Researcher: The target is inorganic diphosphatase from Thermaceae.

Target sequence: MRAKMLVEWSLGTAERYSWDGERLVPKEPPWRPEWGLAPVNYGLIPGYHNPADHDTLDAIWAGREPVPVGSWLEGEVLGMIWVSDGDHKIILGHPQNLSDLDLGVLWQWFRKRQPRLASAEEAEAFVRSL

Starting minibinder: GALEIVESMLRHLEEMERNKDKDSGEYVELLKKEVPALRKAAEKESPGIRFMINFVISMFENAFAEGDPESLSDNRANIQQNLRSLKKELEK

Folding the sequences together gives this model.
């Protein structure tokens, strides 16, 4: 399965944005460096609504290079970070780039939400269910 | 192979819980040896299975590196959940 994501938070930056349906706006209150830097290129997959948080489906891009906020990325659904509150994060990218994700940092980022790494098959089934 | 190692790690985590007043260090040392064994076994697995194995390994390595004796215990249930999910994929 292929999907397209909009980057809202660029890898290694403190400046986080939110898509309001028309524009990228700074997240309020502003994300601050003392709260951490983006561990990945992070954003959303337009057209999919996650009923768990009443918001657009979130995505993590598999890669080691920062991608500017506002960029559109297209790749394959490679897996999913399943979390206990249901706000699951789709891993999107090219299969050869899966090793570019810092899995220890991802685990730390989600550690209080009982994260489980779900297979591409399970992730695709989840996306299709939305 | 990877399946047998995952099953062994699950057993050791269960024994740690049953014996948390005794022999905890023994099971921690067994798990520390099993992590490099699992990493080596992952080389024979498909890219998707390797990705799942590497996530579990990162959980263990993070727990071992924190220096807090409660770190592995605090994350035991979540590590078990990921090991069980991985075991299910390996059995396919």
């Amino acid at each position: 399965m292929r999907a397209k994501m909009l980057v809202e938070w660029s890898l290694g930056t403190a400046e986080r944005y939110s898509w309001d349906g028309e524009r990228l706006v700074p997240k309020e209150p502003p994300w601050r460096p003392e709260w951490g830097l983006a561990p990945v290129n992070y954003g959303l997959i337009p057209g999919y609504h996650n009923p768990a948080d009443h918001d657009t489906l979130d995505a993590i891009w598999a890669g080691r290079e920062p991608v500017p906020v506002g960029s559109w990325l297209e790749g394959e659904v490679l897996g999913m970070i399943w979390v206990s509150d249901g706000d699951h994060k789709i891993i999107l990218g090219h299969p050869q780039n899966l090793s570019d994700l810092d899995l220890g940092v991802l685990w730390q980022w989600f550690r209080k939400r009982q994260p489980r790494l779900a297979s591409a098959e399970e992730a695709e089934a989840f996306v299709r269910s939305l | 192979g990877a399946l047998e190692i995952v099953e062994s790690m699950l057993r050791h985590l269960e024994e740690m819980e049953r014996n948390k007043d005794k022999d905890s260090g023994e099971y921690v040392e067994l798990l520390k040896k099993e992590v490099p064994a699992l990493r080596k076994a992952a080389e024979k697995e498909s890219p998707g299975i390797r990705f799942m194995i590497n996530f579990v390994i990162s959980m263990f390595e993070n727990a071992f590196a924190e220096g807090d004796p409660e770190s592995l215990s605090d994350n035991r249930a979540n590590i078990q959940q990921n090991l069980r999910s991985l075991k299910k994929e390996l059995e396919k």

Modeller: Every structure and binding verdict here is computed rather than measured.

Researcher: Does F51Y in the binder help or hurt?

Modeller: It hurts predicted binding badly. Phe51, on binder helix 3, sits among the target's Ile91, Leu98, Leu101, Leu103 and Leu117. Tyrosine keeps all these neighbours, so the likely cost is burying its hydroxyl among side chains that cannot hydrogen-bond to it.

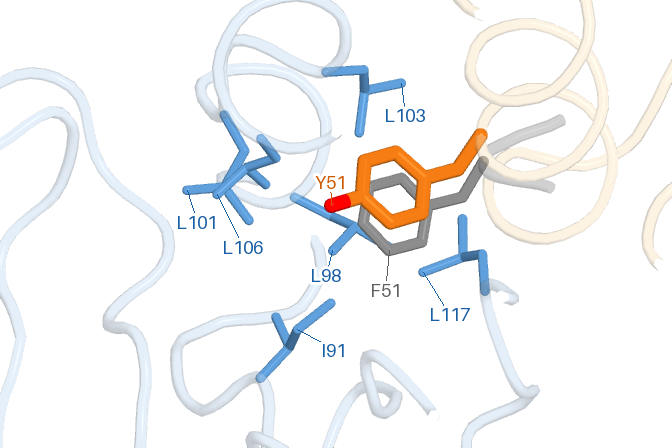
F51Y is shown with the old side chain in gray, the new one in orange, and target residues including Ile91, Leu98 and Leu103 in blue. Only one of the repeated predictions is pictured each time, with dashes for its possible hydrogen bonds; the text counts only contacts that most of the models share.

Researcher: Is P47R affinity-enhancing, affinity-reducing or neutral?

Modeller: Affinity-enhancing, as predicted, and this mutant becomes the baseline. Pro47, on binder helix 3, has no lasting contact with the target. Arginine reaches the target's Pro95, Gln96 and Leu98 and hydrogen-bonds to the Pro95 backbone, which plausibly helps by extending the interface. Elsewhere, binder Ser85 gains a hydrogen bond to target Arg116, while binder Asn62 stops packing against target Gln108.

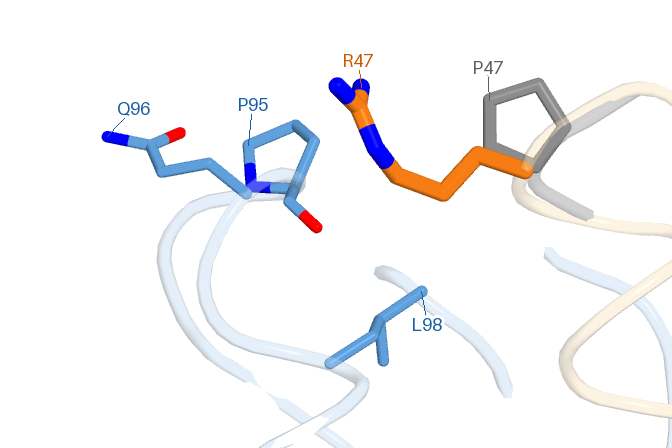
P47R is shown beside target Pro95, Gln96 and Leu98.

Researcher: What does N82Y do to binding?

Modeller: It greatly weakens modelled binding. Asn82, on binder helix 4, hydrogen-bonds to the target backbone at Pro115 and Leu117 and rests against Arg116 between them. With tyrosine, the binder cannot be placed reliably. A compact amide can both donate and accept backbone hydrogen bonds, an arrangement that a bulky ring probably cannot reproduce.

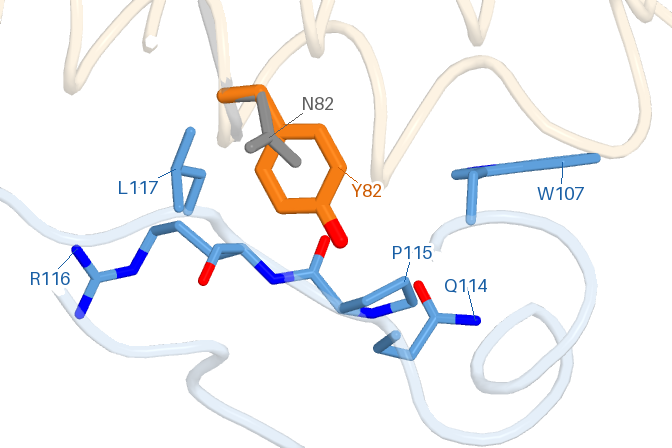
N82Y is laid onto the baseline's pose, near target Pro115, Arg116 and Leu117.

Researcher: Does F55V help or hurt?

Modeller: It hurts severely in the prediction. Phe55, on binder helix 3, lies against the target's Leu103, Trp107 and Leu117, and the valine mutant has no dependable bound arrangement. Valine is also hydrophobic, but presumably too short to span those residues.

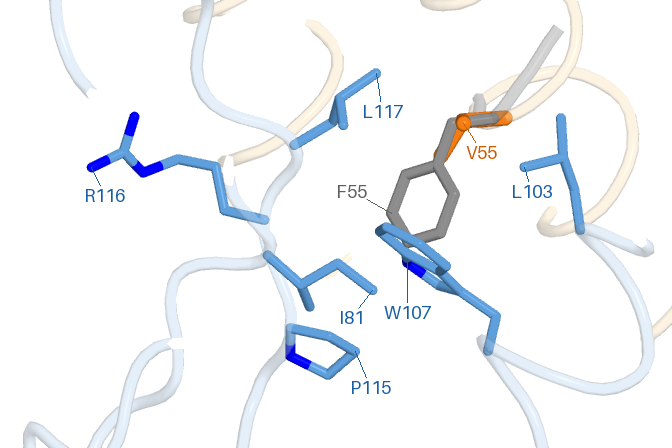
F55V is shown with target Leu103, Trp107 and Leu117.

Researcher: How would you classify N78W for affinity?

Modeller: As strongly affinity-reducing in the model. Asn78, on binder helix 4, touches target Gln114 and Pro115 and hydrogen-bonds to the latter's backbone. Tryptophan keeps only the Gln114 contact, suggesting that a small polar group fits better. Binder Arg47 also loses its bond to target Pro95 and its contact with target Leu98.

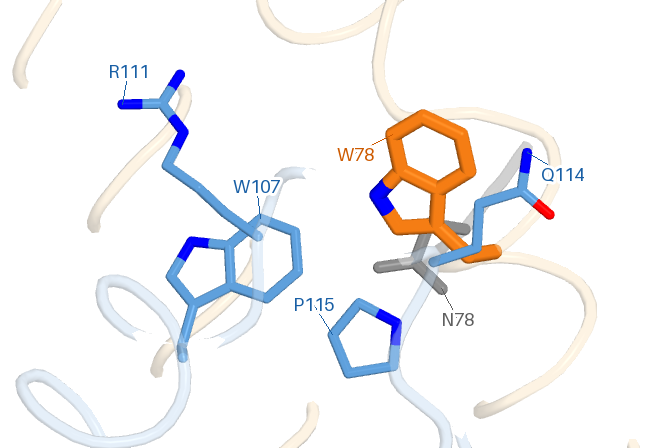
N78W appears among target Trp107, Arg111, Gln114 and Pro115.

Researcher: What happens to binding with S85Q?

Modeller: It is predicted to weaken sharply. Ser85, on binder helix 4, both touches and hydrogen-bonds to target Arg116. Glutamine stays in contact but loses the bond, perhaps because its polar end extends too far. Binder Glu89 no longer sits close to the like-charged target Glu121, but any relief is evidently insufficient.

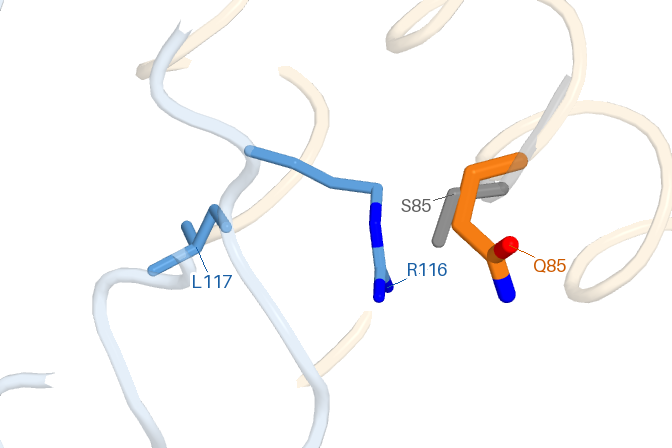
S85Q is shown next to target Arg116 and Leu117.

Researcher: Does the F51W substitution help or hurt?

Modeller: It hurts computed binding greatly. Tryptophan keeps most of binder Phe51's hydrophobic partners but loses target Leu101. Binder Arg47 loses its bond to target Pro95 and contact with target Leu98, and binder Met52 comes off target Leu117. The larger ring seems to disturb a pocket that suits phenylalanine.

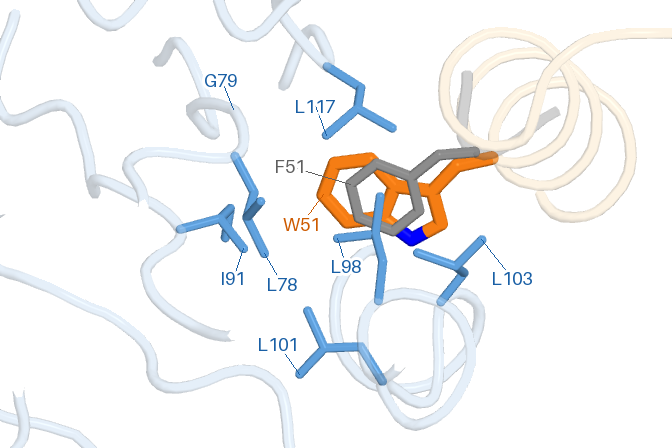
F51W is shown among target Ile91, Leu98, Leu101, Leu103 and Leu117.

Researcher: Classify F64Y: enhancing, reducing or neutral?

Modeller: Neutral for predicted affinity, so it is not carried forward. Neither ring at this position on binder helix 3 makes a lasting target contact, which may be why an added hydroxyl matters so little here.

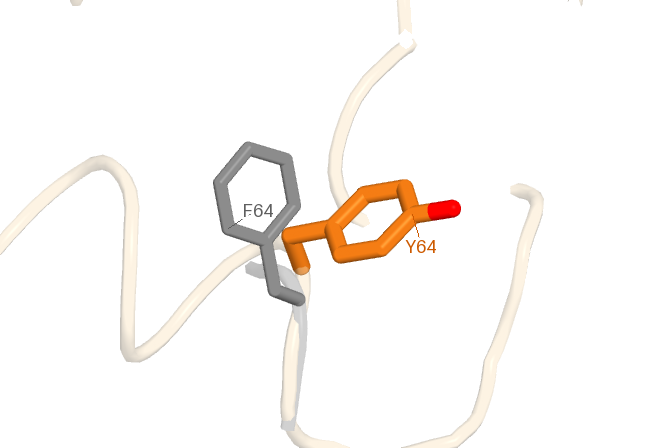
F64Y is shown with no target residue close enough to draw.

Researcher: What does N82T do to binding?

Modeller: It weakens predicted binding drastically, leaving no trustworthy placement of the binder. Threonine is small and polar, but probably cannot reproduce binder Asn82's bonds to the target backbone at Pro115 and Leu117. Together with N82Y, this points to a need for the amide's particular reach and geometry.

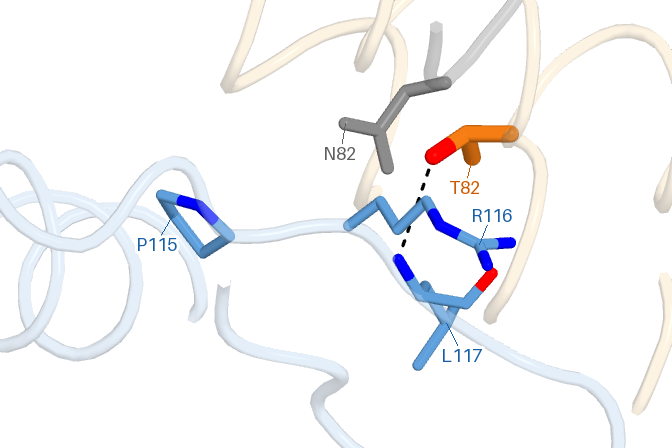
N82T appears beside target Pro115, Arg116 and Leu117.

Researcher: Does G25A help or hurt?

Modeller: Neither, in the prediction, and the baseline keeps glycine. Alanine generally favors a helix more than glycine does, but at this spot on binder helix 2 neither residue engages the target.

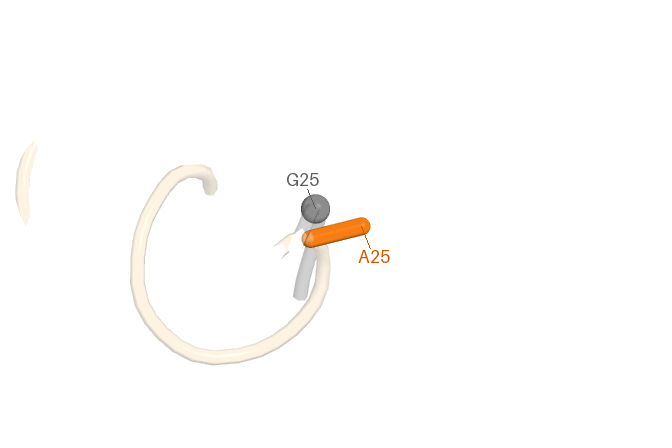
G25A is shown with no target residue within drawing range.

Researcher: Is N62V affinity-enhancing, affinity-reducing or neutral?

Modeller: Affinity-enhancing in the model, so it joins P47R in the baseline. Asn62, on binder helix 3, touches target Trp107 and hydrogen-bonds to target Gln108. Valine gives up that bond and nestles against the target's Gly104, Trp107 and Gln108, suggesting that this helical surface rewards nonpolar packing. Binder Glu66 also gains a salt bridge to target Arg111, and binder Asn78 a hydrogen bond to target Trp107, and both may contribute.

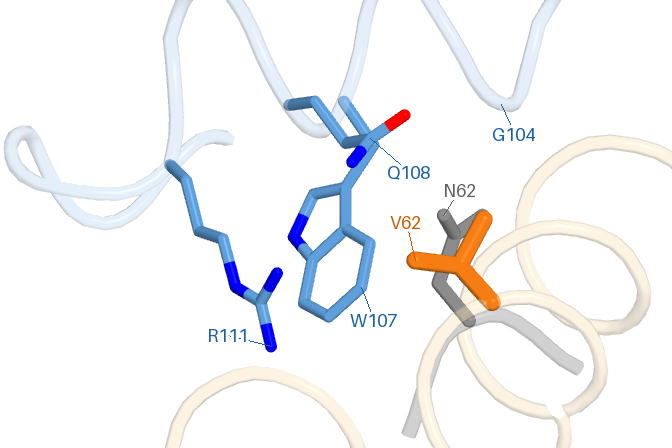
N62V is shown with target Gly104, Trp107, Gln108 and Arg111.

Researcher: What does K92A do to binding?

Modeller: It weakens modelled binding. Lys92, in the binder's terminal loop, forms a salt bridge with target Glu121 that alanine cannot make. That positive charge may be especially useful because binder Glu89 also lies near Glu121. Contacts shift elsewhere too: target Trp107 loses binder Asn75 and Asn78 as partners and gains a hydrogen bond from binder Ser58.

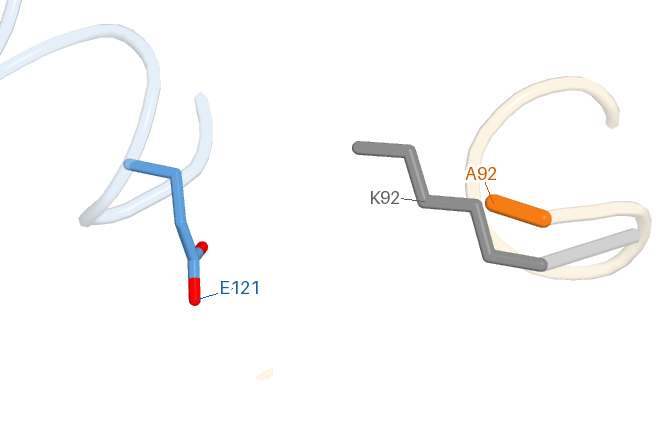
K92A is shown beside target Glu121.

Researcher: Does R47F help or hurt?

Modeller: It hurts predicted binding badly. In this baseline, binder Arg47 lies against target Pro95 and Leu98, and so does phenylalanine, so the local contacts do not explain the drop. Among changes farther away, binder Asn78 loses its hydrogen bonds to target Trp107 and the Pro115 backbone, which could be part of the cost.

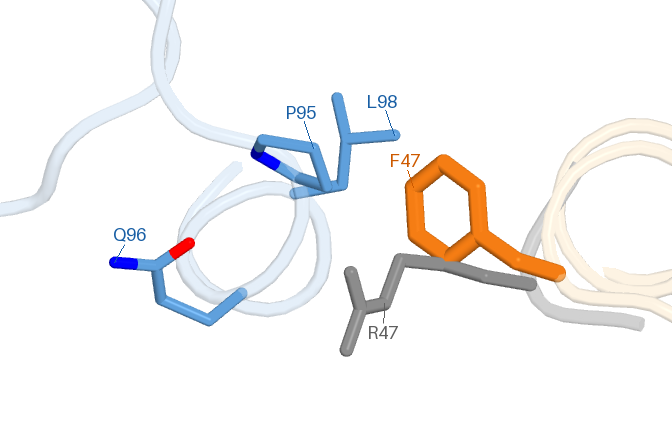
R47F appears next to target Pro95, Gln96 and Leu98.

Researcher: Which affinity class does S58I fall into?

Modeller: Affinity-reducing, by the prediction. Ser58, on binder helix 3, touches target Leu103, and isoleucine adds target Gly104. Although some contacts form elsewhere, binder Val62 loses target Gln108, and binder Asn75 and Asn78 lose their links to target Trp107. The extra bulk may nudge these residues out of position.

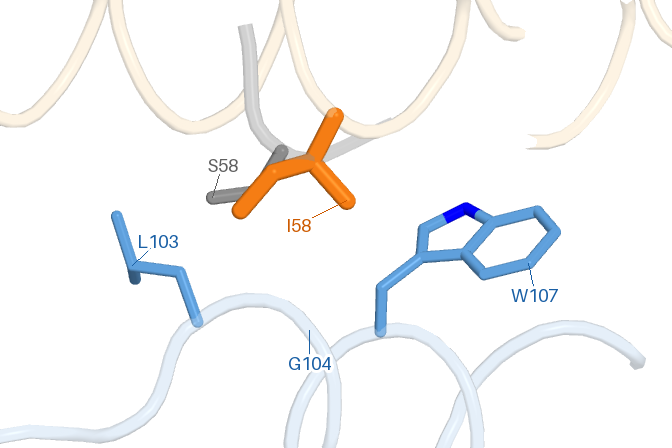
S58I is shown with target Leu103, Gly104 and Trp107.

Researcher: How does M59Y affect binding?

Modeller: Computed binding becomes much weaker. Both side chains, on binder helix 3, rest against target Trp107. With tyrosine, however, binder Asn75 and Asn78 lose their interactions with that ring, and target Arg116 contacts binder Phe55 in place of Ser85. Flexible methionine may accommodate the tryptophan in a way that a rigid ring cannot.

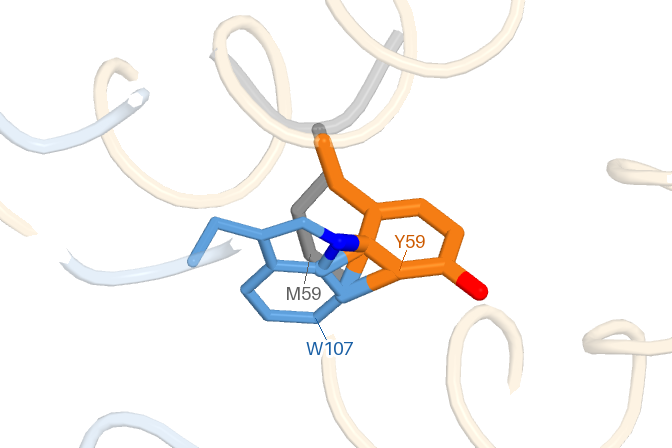
M59Y is shown against target Trp107.

Researcher: Does M52Q help or hurt?

Modeller: Neither, as modelled, so methionine stays. Met52, on binder helix 3, only grazes target Leu117 and Ser119. Glutamine packs against Leu117 and hydrogen-bonds to its backbone, but the new bond may merely repay the cost of stripping water from the amide.

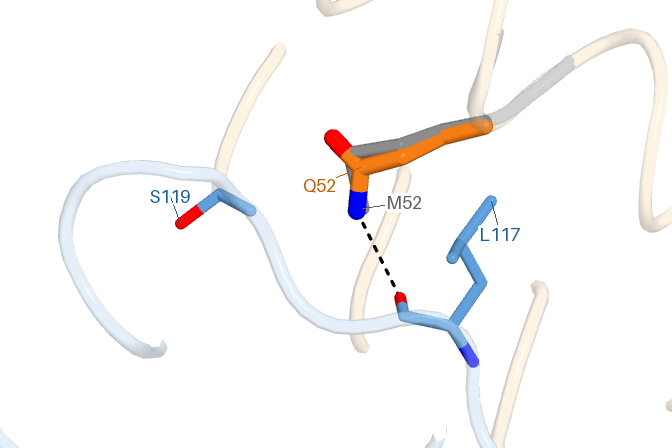
M52Q appears beside target Leu117 and Ser119.

Researcher: How would you classify the N54M mutant?

Modeller: Neutral for predicted affinity, and the baseline is unchanged. Asparagine and methionine at this position on binder helix 3 both just brush target Leu103, so the more hydrophobic side chain apparently finds little extra surface to cover.

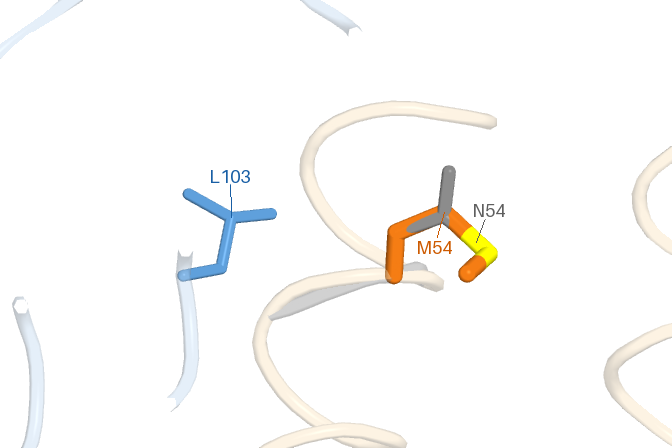
N54M is shown near target Leu103.

Researcher: What does F55V do to binding with Val62 in place?

Modeller: It again weakens predicted binding severely. Binder Phe55 still spans target Leu103, Trp107 and Leu117 in the baseline, and the valine mutant has no reliable docked position. The added packing at Val62 apparently cannot make up for losing that ring.

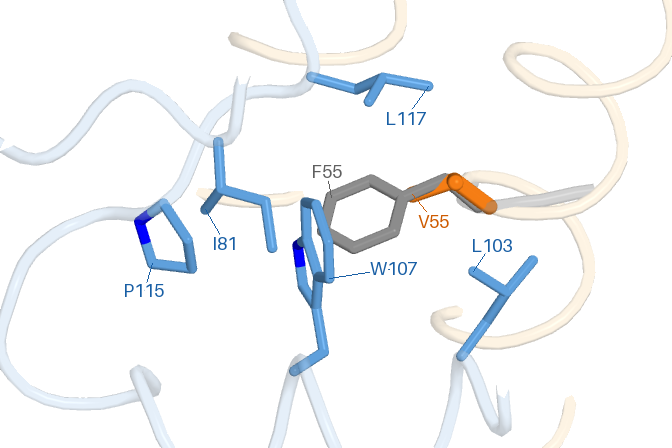
F55V is shown among target Ile81, Leu103, Trp107, Pro115 and Leu117.

Researcher: Which design is best overall?

Modeller: P47R+N62V, which has a confidently modelled interface and is predicted to bind far better than the start.

Its sequence: GALEIVESMLRHLEEMERNKDKDSGEYVELLKKEVPALRKAAEKESRGIRFMINFVISMFEVAFAEGDPESLSDNRANIQQNLRSLKKELEK

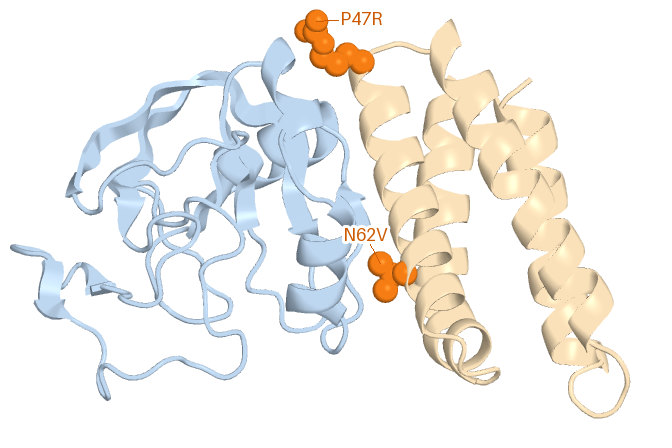
The whole final complex is shown with the target in pale blue, the binder in pale orange, and the P47R+N62V side chains as orange spheres.

Researcher: What does this target want from a binder?

Modeller: The predictions favor hydrophobic packing from binder helix 3 alongside precise polar contacts from helix 4. On helix 3, Phe51 fills the target's leucine-rich pocket and Phe55 spans target Leu103, Trp107 and Leu117. Flexible Met59 and compact Val62 on the binder cover that same tryptophan, and position 58 does better as a small serine.

On helix 4, they favor short polar side chains: Asn78 and Asn82 to bond to the target backbone at Pro115 and, for Asn82, Leu117, and Ser85 beside target Arg116. At the edges, they favor binder Arg47 against target Pro95 and Leu98, and binder Lys92 paired with target Glu121. Binder Glu66 pairs with target Arg111 too, though no mutant tests it directly.

The predictions disfavor a hydroxyl or larger ring at binder position 51, a short side chain at 55, extra bulk at 58 or 85, aromatic rings at 47, 59 or 78, and the loss of Asn82 or Lys92. The substitutions at 25, 52, 54 and 64, where the original residues have little or no target contact, leave predicted binding about the same.